User: Which part of the surface of bacterial acylphosphatase does this nanobody (VHH) cover?

Target: MDLKVRKHIYFYGRVQGVGFRYYAVQKAGQLGLAGWVRNRYDGSVEMEVEGAETDIDQMILFLQNRTYIWIEDMRVKSMSLEGEYGFYEREDE

Starting nanobody: QLQLVESGGGLVQAGGSMRLSCAASRNDDISHTGWHRQAPGKQRELVAKIGQGTTYYADSVKGRFTISRDNTKNTVYLQMNSLKVEDTAVYYCAALVVLDFGLYWGQGTQVTVSS

Co-folded model of the target and the binder:
Amino acid sequence: MDLKVRKHIYFYGRVQGVGFRYYAVQKAGQLGLAGWVRNRYDGSVEMEVEGAETDIDQMILFLQNRTYIWIEDMRVKSMSLEGEYGFYEREDE
Amino acid sequence: QLQLVESGGGLVQAGGSMRLSCAASRNDDISHTGWHRQAPGKQRELVAKIGQGTTYYADSVKGRFTISRDNTKNTVYLQMNSLKVEDTAVYYCAALVVLDFGLYWGQGTQVTVSS
């Protein structure tokens, strides 16, 4: 069983109005990742995601491979595990 | 360190063609490359991208621009046909590298389309 990590991530670029949150929820569900995703006022997308680091990486590659998504920058912080289940959209900032 | 170098820019008459190149300095596994442009006084915009079986073109360049990749040369190309004055901009390439999930940017190449 892979070690789990939890990351707090801000995504910048063409990330709102392009299906980002929908695809994140779908892919995180397939990979068994936990956490949440929401839009922010500044046009960025904010995420907390918990699971195997390789699965988190797979989700990010999947998102960047969406036709209309283009991540230009990511700001990532490690944080303590929370042990939650499921991945969902959170209310916008 | 991975470096991206754009080349192929210059001056061209409207209706003409030009091919830009984005060469990576190493054989790192690049998953996705995007061509962007920034005209004077405008925000930078994505004009084309290529990834793992996926391409994208901005509406303003569809049918005129083609993005392609030559993995043997570690190079991504942007073929620009039927150029318009409105295509005048500095063109930048950016790439996502799988190894470190880094987003790397080139320094840009000027494209000027004269009427």

Model: It covers a target helix from Asp57 to Asn65, the following loop containing Trp70, and a strand at Glu72. Numbering is sequential along each chain, not an antibody scheme. All structures and outcomes here come from computational prediction, not measurement.

User: The first trial puts Tyr56Met+Phe101Leu+Leu103Asp into the nanobody. What happens?

Model: Tyr56 hydrogen-bonds to target Arg14, Phe101 rests on the helix, and Leu103 meets target Glu72. The combination is computed to be strongly unfavorable, with no reliable binding pose. Placing aspartate beside a glutamate may contribute through charge repulsion.

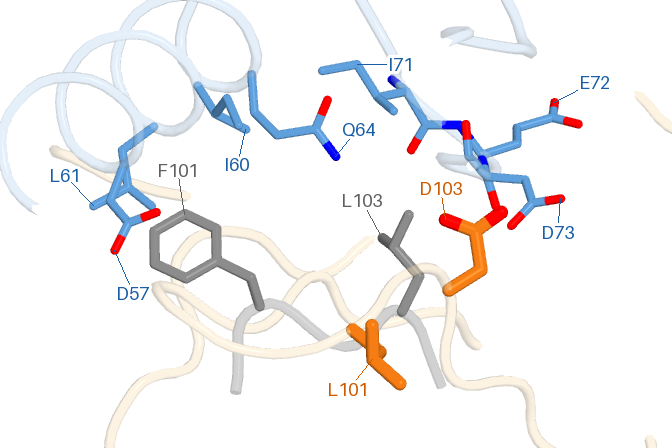
Phe101Leu+Leu103Asp is overlaid on the earlier pose near target Ile60 and Glu72, with old side chains gray, new ones orange and target residues blue. These views use one predicted model apiece and draw its polar contacts as dashes; some don't hold up in repeat predictions, and the text doesn't count them.

User: What about His32Ile+Thr33Asn+Phe101Leu?

Model: In CDR1, His32 hydrogen-bonds to target Asn65 and Thr33 grazes target Trp70, while CDR3's Phe101 covers target Asp57, Ile60 and Leu61. This is computed to be very unfavorable and leaves the pose uncertain. Isoleucine cannot make histidine's hydrogen bond, which is one possible cost.

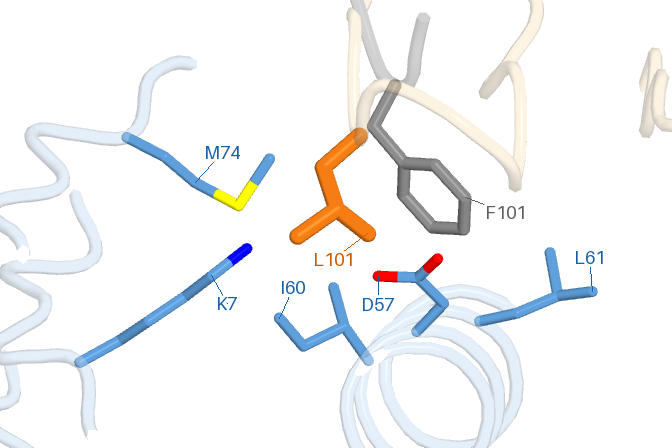
Phe101Leu is shown with target Asp57, Ile60 and Leu61.

User: And Gln52Leu+Thr54Asp+Leu96Arg?

Model: In CDR2, Thr54 and the backbone of Gln52 hydrogen-bond to target Asn65; CDR3's Leu96 lies against target Gln64. The computed effect is heavily unfavorable, without a dependable complex. The new charges may be hard to accommodate against these neutral amides.

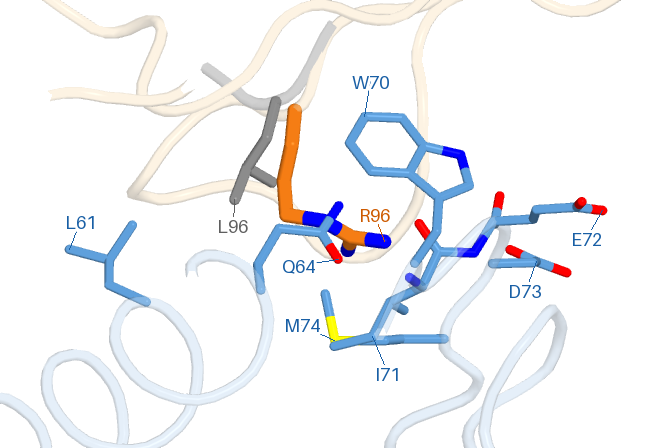
Leu96Arg is laid onto the earlier pose near target Gln64 and Trp70.

User: How does Ser31Thr+Thr33Lys+Ala94Gly fare?

Model: Ser31 only brushes target Leu61, as Thr33 and Ala94 do target Trp70. The set is computed to be markedly unfavorable, and no clear pose emerges. Such light contacts do not explain the loss.

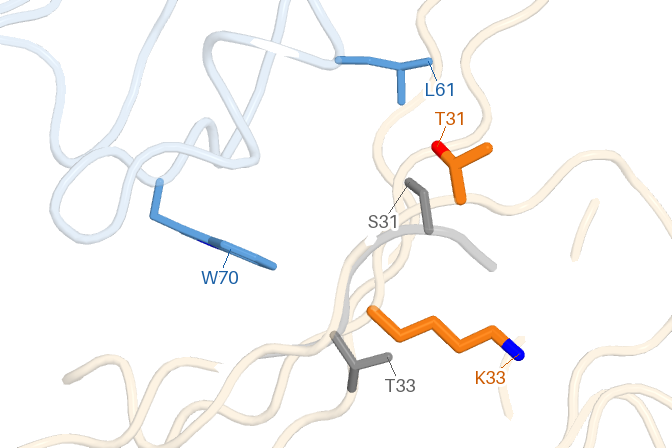
Ser31Thr+Thr33Lys appears with target Leu61 and Trp70.

User: What does Gly34Lys+Phe101Arg+Leu103Ile do?

Model: Gly34 hardly reaches target Trp70, Phe101 sits on the helix, and Leu103 touches target Glu72. Together the substitutions are computed to be strongly unfavorable, with the placement unresolved. Long cationic side chains may be costly to bury against greasy surfaces.

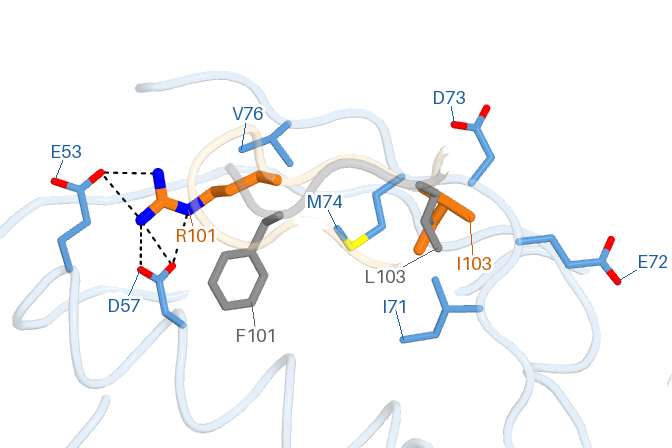
Phe101Arg+Leu103Ile is drawn with target Asp57, Glu72 and Met74.

User: What about Ser31Phe+Lys49Met+Gln52Leu?

Model: Ser31 and Gln52 border the helix, while Lys49 in CDR2 hydrogen-bonds to the target backbone at Gln64, Arg66 and Ile69. This trial is computed to be highly unfavorable and yields no trustworthy pose. Methionine has no amino group to offer those carbonyls, a plausible cause that is not tested alone.

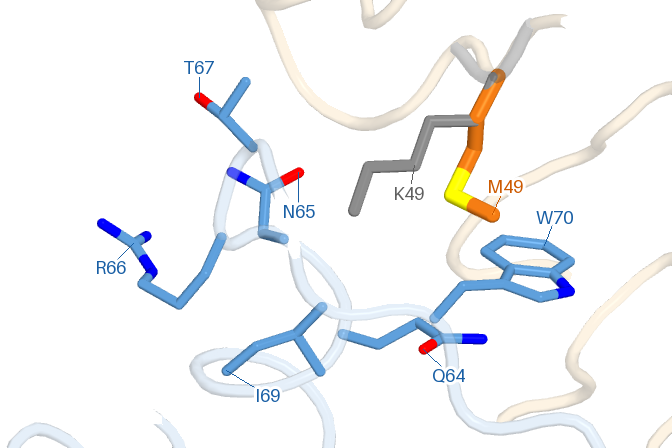
Lys49Met is superimposed on the earlier pose beside target Gln64, Arg66 and Ile69.

User: And Gly34Arg by itself?

Model: Gly34, in CDR1, makes only glancing contact with target Trp70. Arginine here is computed to be very unfavorable, with no settled pose. Its long, charged side chain probably fits poorly beside the indole ring.

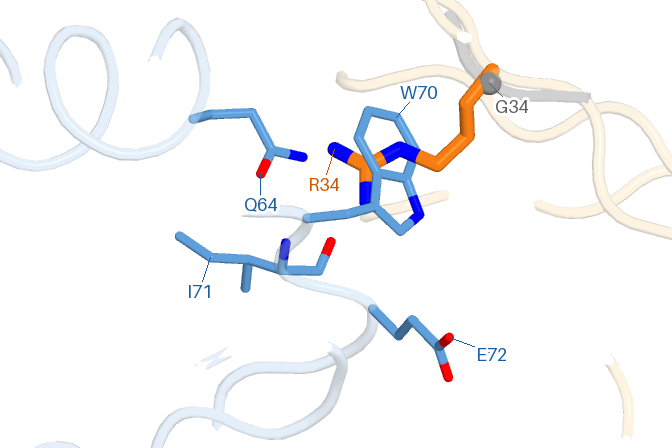
Gly34Arg is placed on the earlier pose near target Trp70 and Glu72.

User: How does His32Ile+Thr33Asn+Leu103Ile compare?

Model: His32 touches target Gln64, Asn65 and Trp70, Thr33 skims that tryptophan, and Leu103 meets target Glu72. The computed result is sharply unfavorable, and the pose is unclear. Both variants with His32Ile+Thr33Asn do poorly, which casts suspicion on the pair without isolating either substitution.

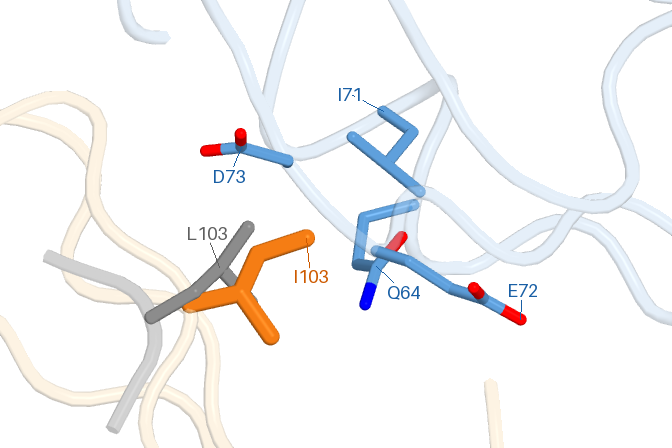
Leu103Ile is shown with target Ile71, Glu72 and Asp73.

User: What about Gly102Arg by itself?

Model: Gly102, in CDR3, has no persistent target contact. The substitution is computed to be strongly favorable, and this variant replaces the start as the working design. Arg102 has no persistent contact either, so contacts do not explain the gain; an effect on loop shape is one possibility.

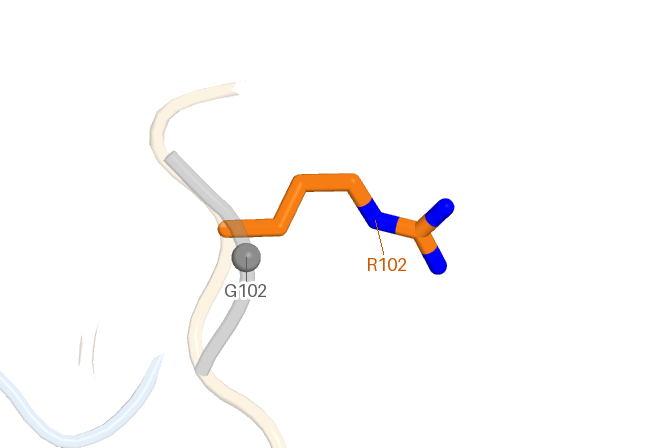
Gly102Arg is shown, with no target residue close enough to draw.

User: What does Tyr56His+Phe101Arg+Leu103Tyr do to the working design?

Model: Tyr56 lies against target Arg14, Thr67 and Tyr68, Phe101 against the helix, and Leu103 against the strand. The set is computed to be very unfavorable, without a reliable placement. Arginine at 101 may again be a poor partner for nonpolar target Ile60 and Leu61.

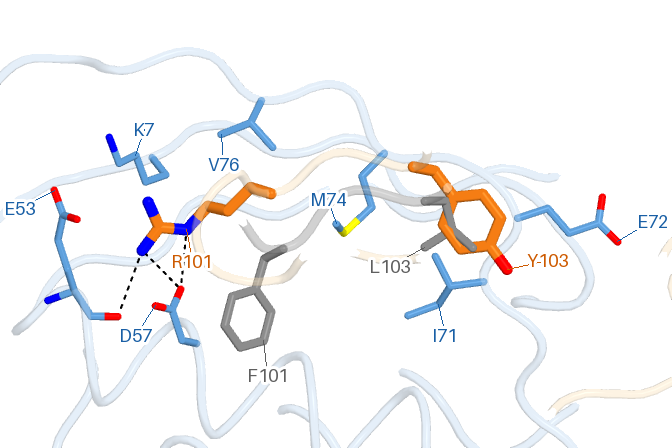
Phe101Arg+Leu103Tyr appears with target Lys7, Asp57 and Glu72.

User: And Gly34Leu+Tyr56Val+Phe101Tyr?

Model: Gly34 scarcely meets target Trp70, Tyr56 hydrogen-bonds to target Arg14, and Phe101 covers target Asp57, Ile60 and Leu61. This combination is computed to be strongly favorable, and all three join the working design.

Leu34 now rests on target Trp70, and Val56 touches target Thr67 and Trp70, giving up the hydrogen bond. Tyr101 contacts target Lys7, Ile56, Ile60 and Val76 and hydrogen-bonds to target Asp57. The nanobody's His36 also shifts its hydrogen bond from target Trp70 to Glu72. Nonpolar cover for the tryptophan and a hydroxyl for the aspartate could both help, but their shares cannot be separated.

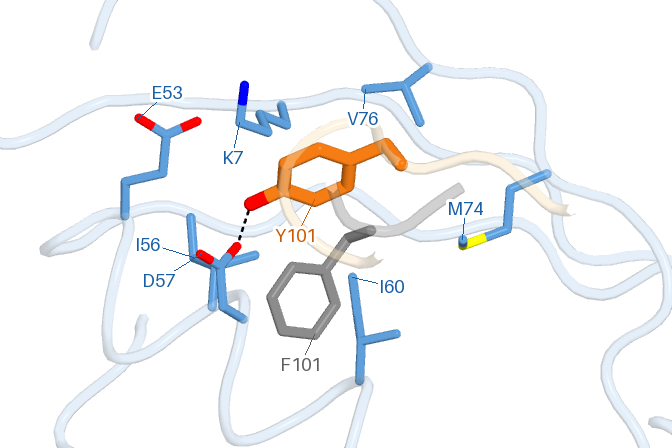
Phe101Tyr is drawn with target Lys7, Asp57, Ile60 and Val76.

User: How does His32Arg+Tyr101Val+Leu103Glu fare?

Model: His32 hydrogen-bonds to target Asn65 and Tyr101 to target Asp57, while Leu103 lies along target Ile71, Glu72 and Asp73. The trial is computed to be heavily unfavorable and gives no clear pose. Valine lacks tyrosine's reach and hydroxyl, and the acidic strand may repel glutamate.

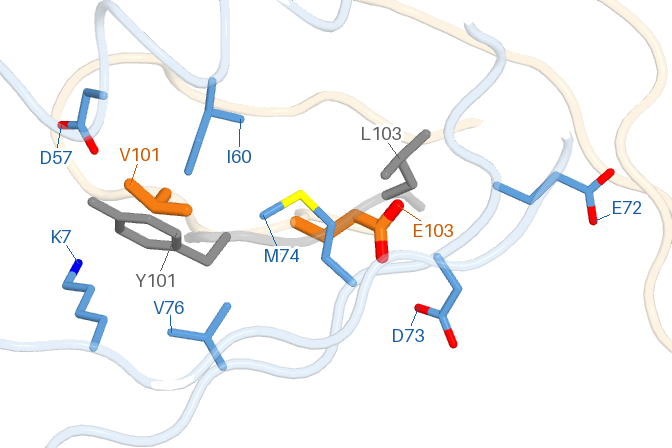
Tyr101Val+Leu103Glu is shown with target Asp57, Glu72 and Asp73.

User: What about Lys49Gln+Leu96Thr+Leu103Trp?

Model: Lys49 bonds to the target backbone where the helix ends, Leu96 touches target Gln64, and Leu103 follows the strand. The computed effect is strongly unfavorable, with the complex poorly defined. Neutral glutamine may suit those carbonyls less well than lysine, and tryptophan may crowd the strand.

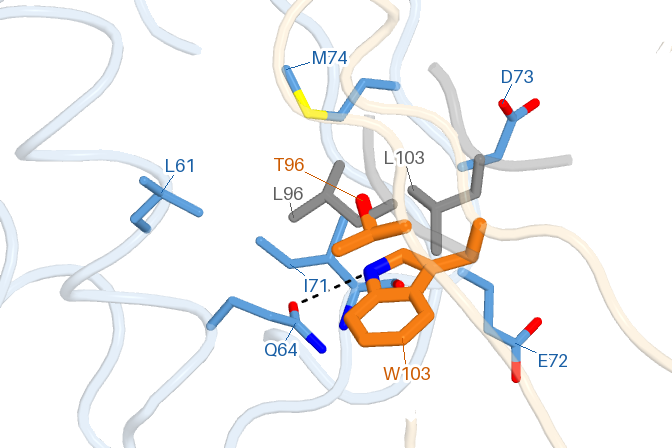
Leu96Thr+Leu103Trp appears with target Gln64, Ile71 and Glu72.

User: What does Val56Tyr+Val98Ile+Leu103Ile do?

Model: Val56 touches target Thr67 and Trp70, CDR3's Val98 sits on target Asp57, Ile60 and Leu61, and Leu103 lies on the strand. The set is computed to be favorable and is carried into the working design. The restored Tyr56 adds contact with target Tyr68, while both isoleucines keep their predecessors' partners. A few contacts elsewhere disappear, including that of Tyr101 with target Ile56. Aromatic packing or a closer aliphatic fit may account for the gain.

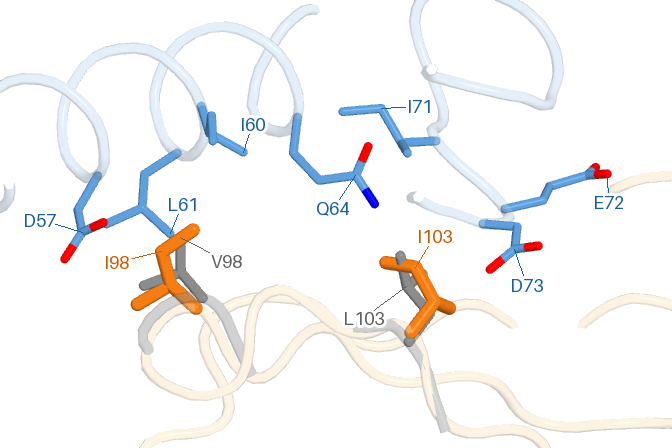
Val98Ile+Leu103Ile is drawn with target Ile60, Leu61, Ile71 and Glu72.

User: And Tyr101Thr by itself?

Model: Tyr101 contacts target Lys7, Ile60 and Val76 and hydrogen-bonds to target Asp57. Threonine is computed to be unfavorable. It hydrogen-bonds to target Lys7 and touches target Met74 and Val76, but no longer engages the helix. This suggests that tyrosine's reach across to the helix is worth more than the replacement contacts.

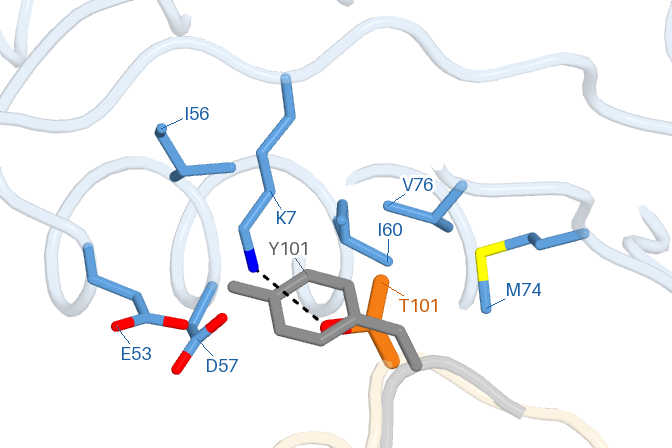
Tyr101Thr is shown with target Lys7, Asp57, Met74 and Val76.

User: How does His32Val+Leu34Gly+Tyr101Leu compare?

Model: His32 hydrogen-bonds to target Asn65, Leu34 covers target Trp70, and Tyr101 bonds to target Asp57. Against the working design, the computed result is unfavorable. Val32 still touches target Gln64 and Asn65, Gly34 only grazes the tryptophan, and Leu101 meets target Ile60 and Met74. The missing hydrogen bonds and thinner packing probably outweigh the bonds regained by the nanobody's Thr54 and Tyr56.

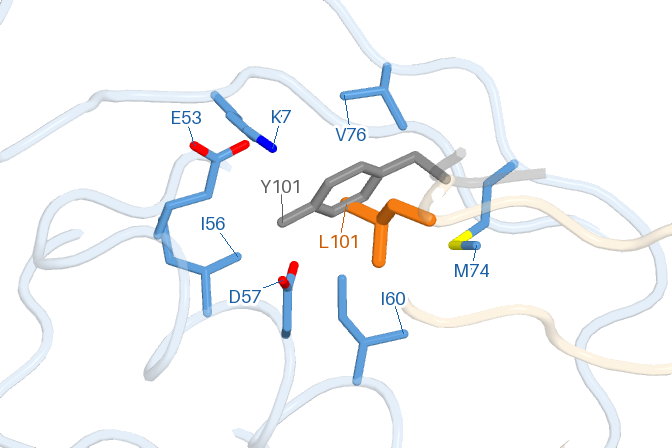
Tyr101Leu appears with target Asp57, Ile60 and Met74.

User: What about Ile98Leu+Leu99Tyr+Ile103Met?

Model: In CDR3, Ile98 rests on the helix, Leu99 brushes target Asp57, and Ile103 spans target Ile71 to Asp73. These substitutions are computed to be strongly unfavorable. Leu98 keeps the same partners, Tyr99 finds no lasting contact, and Met103 loses target Ile71. The nanobody's Trp105 also stops packing against target Glu72. A looser fit along the strand may contribute, though these modest changes do not fully explain so large a drop.

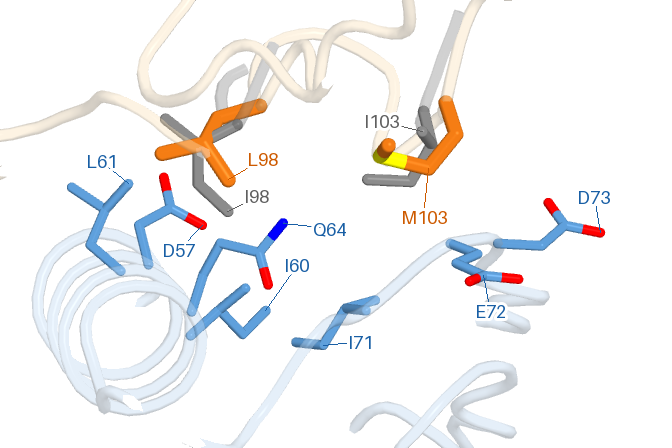
Ile98Leu+Ile103Met is drawn with target Ile60, Leu61, Ile71 and Glu72.

User: Which design ranks highest overall?

Model: It is the working design from trial 14, which differs from the start by Gly34Leu+Val98Ile+Phe101Tyr+Gly102Arg+Leu103Ile. It is computed to be far more favorable than the start, with a confidently predicted interface.

Final nanobody: QLQLVESGGGLVQAGGSMRLSCAASRNDDISHTLWHRQAPGKQRELVAKIGQGTTYYADSVKGRFTISRDNTKNTVYLQMNSLKVEDTAVYYCAALVILDYRIYWGQGTQVTVSS

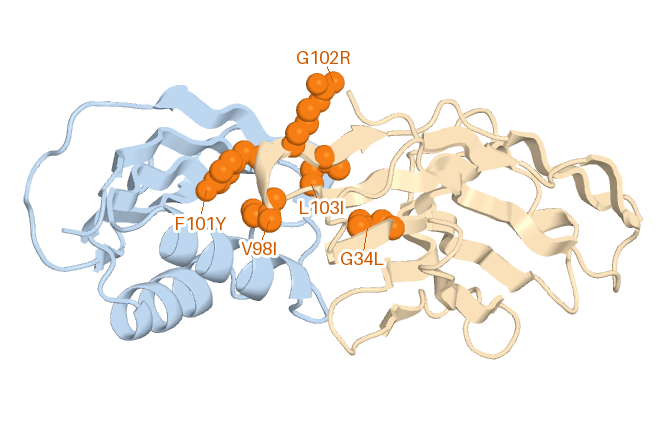
The whole final complex shows the target in pale blue and the nanobody in pale orange, with side chains that differ from the start as orange spheres.

User: What does this target want from a binder?

Model: The predictions favor nonpolar packing with well-placed hydrogen bonds. On the helix, they favor Ile98 over target Ile60 and Leu61, and Tyr101 reaching target Asp57. Around target Trp70, they favor Leu34 and Tyr56 alongside framework Leu46. Along the strand, they favor Ile103, with framework Arg44 forming a salt bridge to target Glu72 and Trp105 bonding to its backbone.

The favored designs also keep Lys49 for the target's backbone carbonyls, His32 and Thr54 for target Asn65, and Leu96 against target Gln64. Arg102 is strongly favored despite having no steady partner.

The predictions disfavor arginine at nanobody position 34 and threonine at 101, each tested alone. Less certainly, because the substitutions come in groups, they disfavor acidic side chains at 103, arginine at 96 or 101, and replacing His32 or Lys49.